# Designing a minibinder for a DUF29 protein

A tyrosine stands on a helix at the centre of this site, with acidic residues to one side and basic residues and isoleucines to the other. The target is a DUF29 domain-containing protein from Pseudanabaena, and the binder is a helical protein of 91 residues.

Target sequence: MSEKSLYDRDFTAWAKLTTQQLKDKNFEHLDLENLIDEVESLIYEQKKWIRESLIKILTYAMKRLYLDIPERFHDWELYILRGQQQLESDVSDNASILEYWDELFDNAWKIVLIRLEYDFKTDEEFDRHPYPKTWQLSKDFEFLVTDDFFKK

Starting binder: SRERAIRRAFRELKKNHDFSKDEKEIADFLELLISDIDIDLSEDEMKELVNFLFKAMVKDEEFREALKSDDYSKVQELFELFFDEFLRFLR

Structure prediction before any mutation:
């Protein structure tokens, strides 16, 4: 039988107790497992924000590159720019997060493929599957955060 | 928070479970999918969702084949069916 810990029963009480234990340097009774988990969650959240920015950039870059719907180009270009601004912000003062860049790109790309397939299935404007299965340009952070994805 | 509920559900799913390579890949993919959808569940409901979907994905050969072949049209179709089944279970 499992019993709920303070962490699970009352998160605020757990956080207050843990904080006081740290201030007092009272490490013998510290809930180390859940504290480690909470600190790791900070990285998890940063990864999520970067992944969301990447998904936005890649989704609308794919639409801008492969769909011939000129009346939508301006909106897609704005969404790309917003995603790039968010990505730059997410990495600002956070350069170590780029150690995860390959993982973050690969995971974002999987979600982009899923979203693009959904759009294709539900949008009767498409006569054929317009998107390549793989990303055709650089995967580098510096490229993705600055490129305009529009040929000269 | 929602992110904490997701993280805790997958920590529990992976705890004390000897995953094969395929099961690990499915668990990681499921975590990515759940993180991308906007669903408001309690921590206990999230654990139930995660366990339900993981079992469905692991047992369904069509899903496993679709995932291995990068057939994301089929992956999405099957995920929606599993998710709808869970929602009926939750009621």
């Amino acid at each position: 039988m499992s019993e709920k810990s303070l962490y699970d029963r009352d998160f605020t009480a757990w956080a207050k107790l843990t904080t006081q234990q740290l201030k007092d340097k009272n490490f013998e009774h510290l809930d180390l497992e859940n504290l480690i988990d909470e600190v790791e969650s900070l990285i998890y959240e940063q990864k999520k924000w970067i992944r969301e920015s990447l998904i936005k950039i890649l989704t609308y870059a794919m639409k801008r590159l492969y769909l011939d719907i000129p009346e939508r180009f301006h909106d897609w270009e704005l969404y790309i720019l917003r995603g790039q601004q968010q990505l730059e912000s997410d990495v600002s003062d956070n350069a170590s997060i780029l150690e995860y860049w390959d993982e973050l790109f690969d995971n974002a790309w999987k979600i982009v493929l899923i979203r693009l397939e959904y759009d294709f299935k539900t949008d009767e404007e498409f006569d054929r599957h317009p998107y390549p299965k793989t990303w055709q340009l650089s995967k580098d952070f510096e490229f993705l955060v600055t490129d305009d994805f529009f040929k000269k | 928070s929602r992110e904490r509920a997701i993280r805790r559900a997958f920590r529990e799913l992976k705890k004390n479970h000897d995953f094969s390579k395929d099961e690990k890949e499915i668990a990681d993919f499921l975590e990515l999918l759940i993180s991308d959808i906007d669903i408001d569940l309690s921590e206990d409901e999230m654990k139930e969702l995660v366990n339900f979907l993981f079992k469905a994905m692991v047992k369904d050969e069509e899903f496993r084949e679709a995932l291995k072949s990068d057939d994301y049209s089929k992956v999405q179709e099957l995920f929606e069916l599993f998710f709808d089944e869970f929602l009926r279970f939750l009621r």

All structures and binding effects here are computed rather than measured, and they may be mistaken.

The central tyrosine is the target's Y44. At the start, the binder's helix 1 lays arginines along the acidic patch around target D37, while helices 2 and 5 meet target K110, I111 and I114. In each round, a script makes mutations in the parent sequence, which is the best design so far. Every mutation is in the binder.

## The acidic patch and the isoleucines

Q: Is binding predicted to survive R7Y/R8S/F29V intact?

A: No, it weakens in the model. Binder R7 forms salt bridges with target D37 and E38. Tyrosine gives these up, though it hydrogen-bonds to target E40 and still lies against S41 and Y44. Serine loses R8's hold on target Y7, D8, N34 and D37, and valine falls short of target K110 and I114, which F29 covers. Binder R4 gains a salt bridge with target E38, apparently too little to compensate. The parent sequence stays.

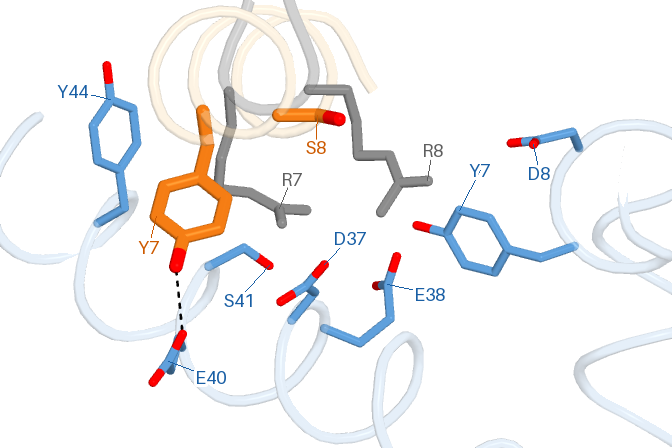
R7Y and R8S near target Y7, D37, E40 and Y44, with old side chains in gray, new ones in orange and target residues in blue. Throughout, dashed lines are the polar contacts of just the one model drawn; the text goes by what most predictions agree on, which may be fewer bonds.

Q: Does the E43D/Q76E/E77L variant gain or lose predicted affinity compared with the parent sequence?

A: Neither; computed affinity is about conserved. Aspartate at 43 removes a close approach of like charges with target D8. Glutamate at 76 keeps the contacts with target I114 and Y118 and adds a salt bridge to K121, which position 77 only grazes before and after. Binder R8, however, loses its salt bridge to target D37, so gains and losses may cancel. The mutations are not kept.

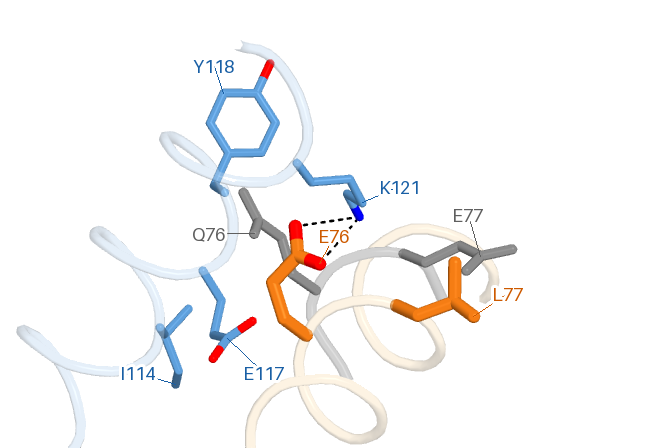
Q76E and E77L beside target I114, Y118 and K121.

Q: Is L32Y/L33I/E43L expected to disrupt association with the target?

A: Yes, predicted association is disrupted, and the parent sequence stays. Binder L32 nestles among target R51, N107, K110 and I111, while L33 only brushes I111 and I114, and E43 lies near D8. The variant cannot be placed reliably, so its contacts are unknown. Tyrosine may be a poor fit for the leucine's niche, but the other mutations could contribute.

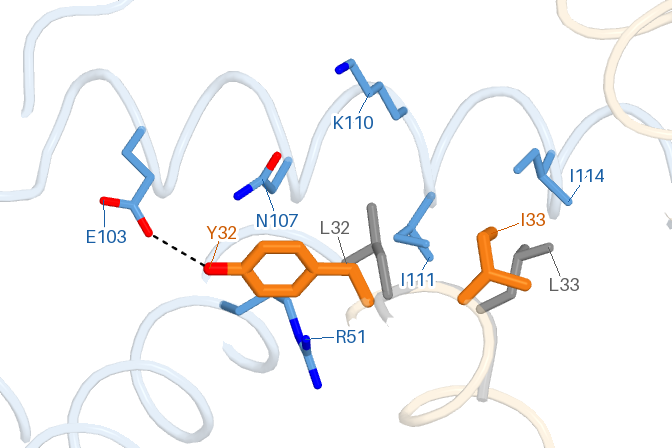
L32Y and L33I near target R51, N107, K110, I111 and I114.

Q: How does modelled binding shift, if at all, with R7Y/S35Q/I37S?

A: It shifts upward in the prediction, and this variant becomes the parent sequence. Tyrosine at 7 again trades salt bridges for a hydrogen bond to target E40 and rests against Y44. Glutamine at 35 keeps the serine's hydrogen bond to target Y44 and is long enough to lie against both Y44 and R51. Loop position 37 makes no lasting contact either way. Binder R4 picks up target E38, while L32 loses R51 and Q76 loses Y118.

Closer enclosure of target Y44 may explain the gain, though no mutation is isolated. Since R7Y appears here too, the first round's loss more likely comes from R8S or F29V.

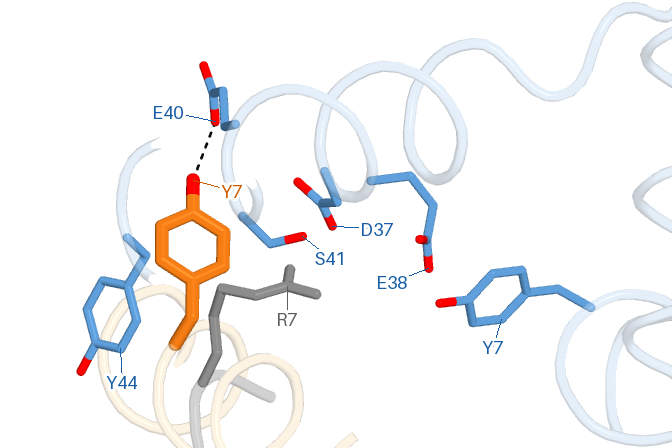
R7Y among target D37, E38, E40, S41 and Y44.

## Helix 1 and the outlying positions

Q: Does E3S/R11P/L32F improve or worsen predicted binding?

A: It worsens it in the model, so the parent sequence stands. Binder E3 pairs with target K48, R11 with D37 and E40, and L32 sits against N107, K110 and I111. The variant docks differently, and none of the new residues holds the target. Proline may distort helix 1 as well as removing a charge, and phenylalanine may fit poorly where leucine sits.

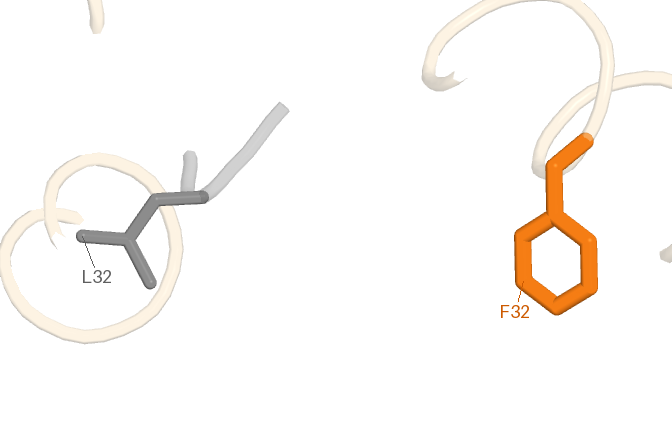
L32F, with the old binder laid onto the new pose and no target residue close enough to draw.

Q: Would the E3A/R8A/R11K variant be expected to bind less well than the parent sequence?

A: Yes, far less well by prediction, and it is discarded. In the parent sequence, E3 pairs with target K48, R8 touches Y7, N34 and D37, and R11 pairs with D37 and E40. No dependable binding arrangement emerges for the variant. The alanines remove charges and lysine offers fewer hydrogen bonds than arginine, so helix 1 plausibly loses too much of its grip at once.

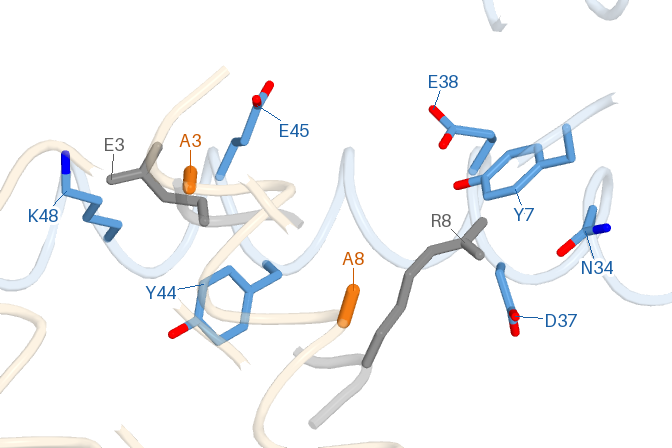
E3A and R8A near target Y7, N34, D37 and K48.

Q: Does computed binding come through D40K/V75A/Q76N intact?

A: No, it is predicted to weaken sharply, and the parent sequence is retained. Of these binder residues, only Q76 has a steady partner, target I114. The model cannot settle on a placement for the variant, and the old contacts do not explain so large a loss. Reversing a loop charge or shrinking V75 might disturb the binder's own fold.

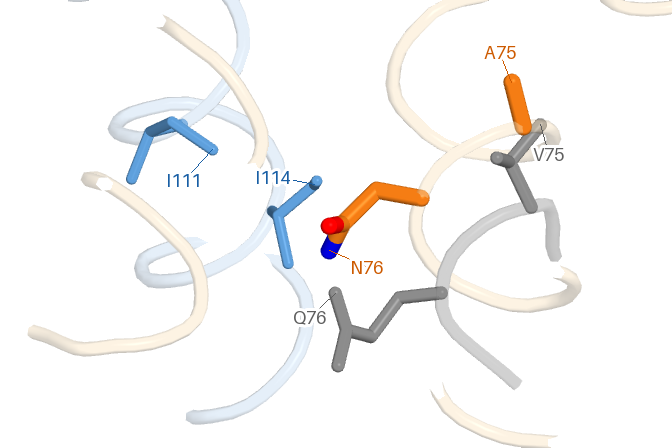
Q76N and V75A near target I111 and I114, with the variant laid onto the earlier design's pose.

Q: Is the E3D/E43S/E61P variant predicted to gain or lose affinity?

A: It loses a great deal of computed affinity and is dropped. Aspartate at 3 still pairs with target K48, serine at 43 removes the like charge near target D8, and position 61 is off the interface. Yet the binder docks in a different way. These contacts do not account for the loss; a proline in helix 4 could be upsetting the fold.

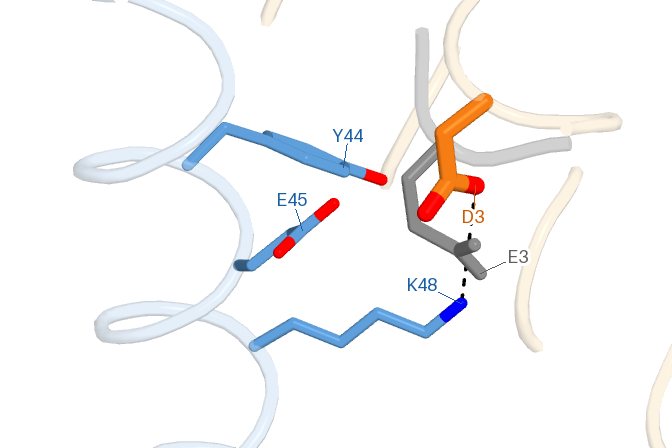
E3D beside target Y44, E45 and K48.

## Around target Y44 and I114

Q: Does E31D/S73P/Q76N disrupt the modelled association?

A: No, association is predicted to be promoted, and this variant becomes the parent sequence. Aspartate at 31 keeps the glutamate's hydrogen bond and close contact with target Y44. Proline at 73 stays against target E117 but gives up the serine's hydrogen bond to K121. Asparagine at 76 still touches target I114, which suggests that Q76N alone does not explain the earlier loss with D40K/V75A.

Elsewhere, binder Y7 settles against target S41, R11 against D37 and L32 against R51. Shorter side chains and a proline near the start of helix 5 may let the binder seat more snugly, but the credit belongs to the set.

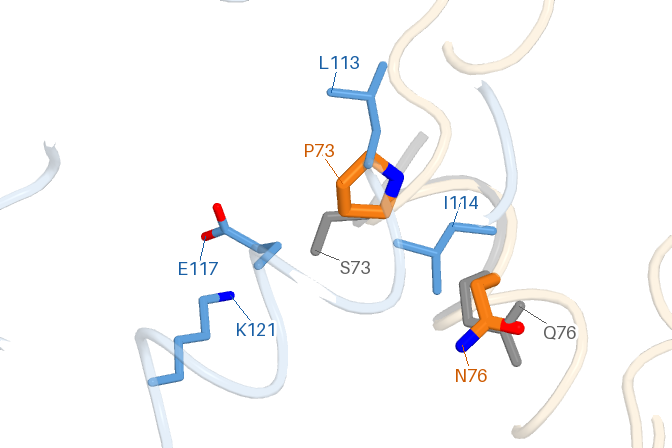
S73P and Q76N near target L113, I114, E117 and K121.

Q: Which way, if any, does predicted binding move with D31G/L32G/Q35I?

A: It moves steeply downward in the model, and the parent sequence stays. Binder D31 and Q35 hydrogen-bond to target Y44, Q35 also bonds to R51, and L32 fills the niche beside I111. All of these contacts vanish as the binder shifts to another position. Isoleucine's side chain cannot hydrogen-bond, and adjacent glycines probably loosen helix 2 as well as stripping its surface.

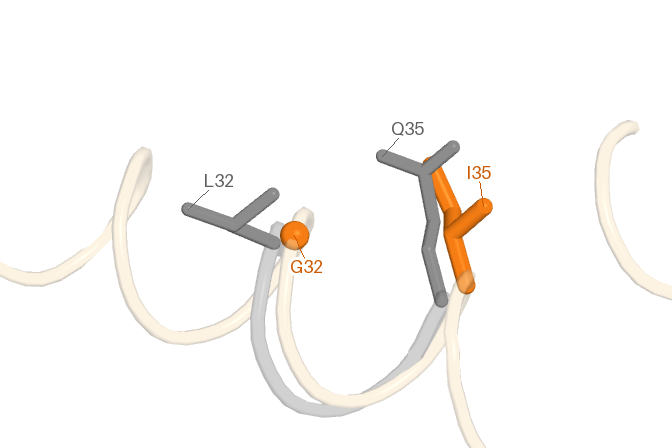
L32G and Q35I, with the old binder laid onto the new pose and no target residue near enough to show.

## The charged rim and helix 2

Q: Is E3D/R8K/N16E expected to improve or worsen binding?

A: Neither; the prediction looks neutral, so the mutations are not carried forward. Aspartate at 3 preserves the salt bridge to target K48, although it lies near the like charge of E45. Lysine at 8 loses the salt bridge to target D37 but still leans on Y7, which suggests that a long basic side chain is enough here. Position 16 has no steady contact before or after.

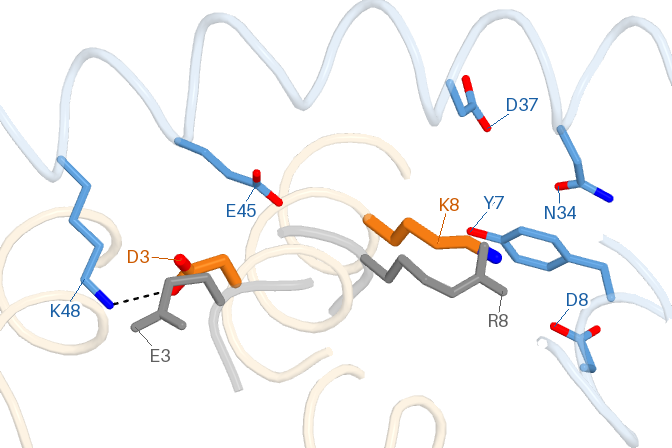
E3D and R8K near target Y7, D37, E45 and K48.

Q: Would R11K/F29Y/E77L be predicted to bind less well than the parent sequence?

A: Yes, less well in the model, and it is set aside. Binder R11 lies against target D37 and forms salt bridges with E33 and D37. Lysine pairs with D37 and E40 instead, losing E33 and the close fit. Tyrosine at 29 touches target K110 as phenylalanine does, and position 77 stays clear. Since E77L also appears in a neutral round, the loss of arginine's broad head or the added hydroxyl at 29 is the likelier cause.

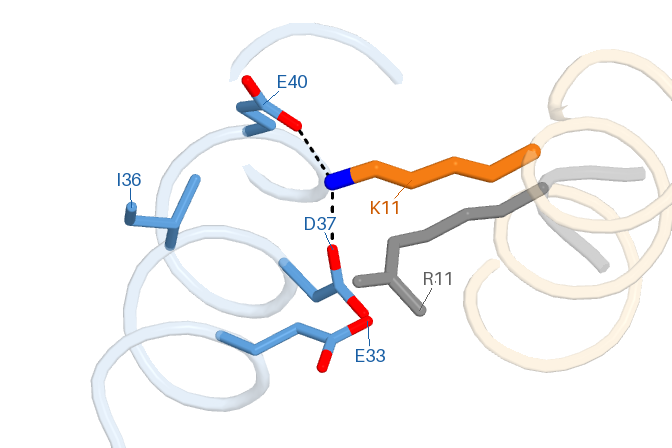
R11K beside target E33, D37 and E40.

Q: Is binding expected to survive E3D/R8K/F10M intact?

A: Yes, predicted binding is essentially intact, and the parent sequence stays. Again aspartate at 3 holds target K48, and lysine at 8 keeps target Y7 while losing D37. Position 10 has no lasting contact as either residue. The repeat supports the inference that these charge-preserving swaps are tolerated, and points to E43S or E61P for the earlier loss involving E3D.

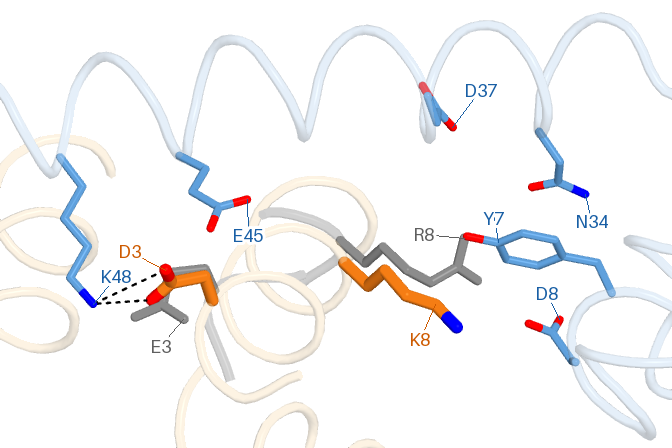
E3D and R8K with target Y7, D8, D37, E45 and K48.

Q: Does the Y7L/R8L/F29Q variant gain or lose modelled affinity?

A: It loses predicted affinity heavily and is not kept. Binder Y7 lies along target D37, S41 and Y44 and hydrogen-bonds to E40. R8 engages target Y7 and D37, and F29 rests on K110. The variant docks differently, without any of these contacts. Leucines offer the acidic patch neither charge nor hydrogen bonds, and glutamine lacks a ring to cover the lysine's aliphatic stem, so each mutation may contribute.

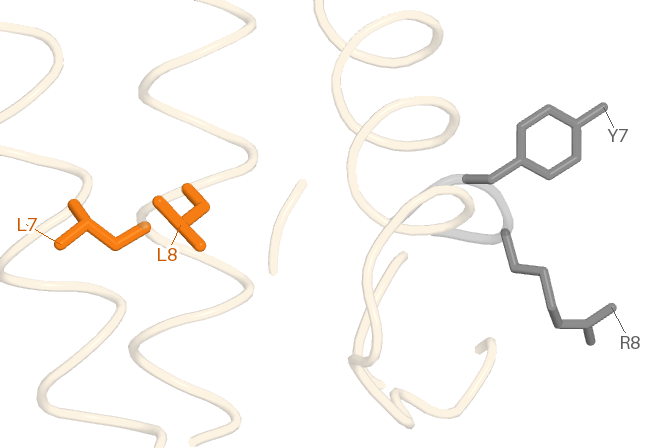
Y7L and R8L, with the old binder laid onto the new pose and no target residue within drawing range.

Q: Is S1K/F29S/Q35Y predicted to disrupt association?

A: Yes, modelled association is severely disrupted, and the parent sequence stands. Binder S1 only skims target E45, but F29 covers K110, and Q35 hydrogen-bonds to Y44 and R51. The variant has no trustworthy placement. Serine probably leaves target K110 uncovered, and a rigid tyrosine may be unable to fit between Y44 and R51 as glutamine does.

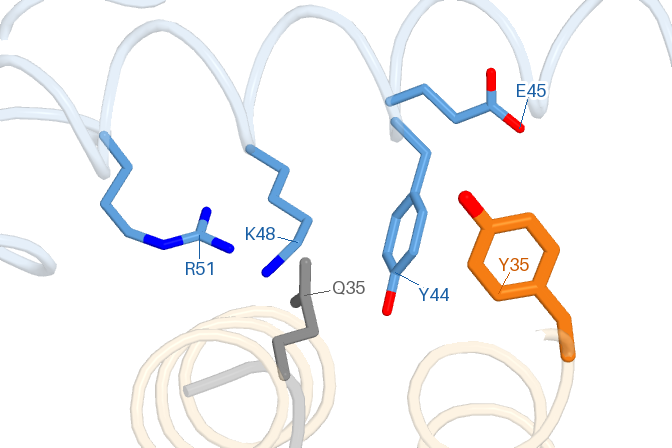
Q35Y near target Y44, K48 and R51, with the variant laid onto the earlier design's pose.

## The whole interface

The best design overall carries R7Y/S35Q/I37S and E31D/S73P/Q76N. It is predicted to bind far better than the starting binder, and its interface is modelled with confidence.

Final binder: SRERAIYRAFRELKKNHDFSKDEKEIADFLDLLIQDSDIDLSEDEMKELVNFLFKAMVKDEEFREALKSDDYPKVNELFELFFDEFLRFLR

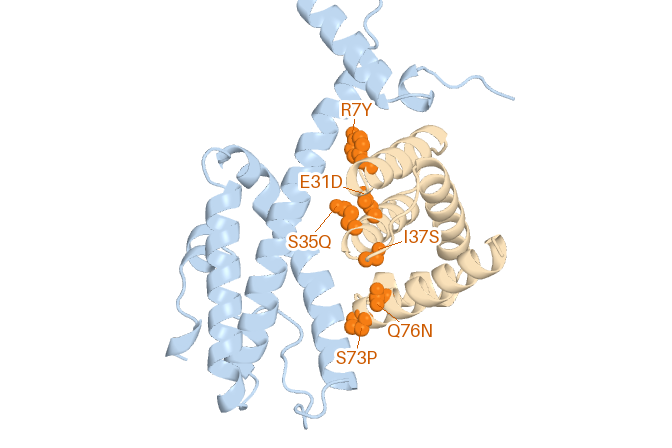
The whole final complex, with the target in pale blue, the binder in pale orange and side chains that differ from the start as orange spheres.

The predictions favor surrounding target Y44 with side chains that both touch it and make hydrogen bonds nearby: tyrosine at binder position 7, aspartate at 31 and glutamine at 35. They favor leucine at 32 and phenylalanine at 29 against the surface around target K110, since every variant replacing either fares worse, though always alongside other mutations. Binder Y72, P73 and N76 extend this cover toward target I114 and E117.

Around these, the favored designs match charges. Binder R4, R8, R11 and K15 face the target's acidic patch, while E3, D36 and D44 pair with target K48, R115 and K4. Aspartate appears acceptable at 3 and lysine at 8, but arginine looks safer at 11.

The predictions argue against removing charge at 3, 8 or 11, resizing L32, and placing proline within helix 1 or 4 or glycines in helix 2. Even positions that never touch the target call for care, because they may hold the interface in shape.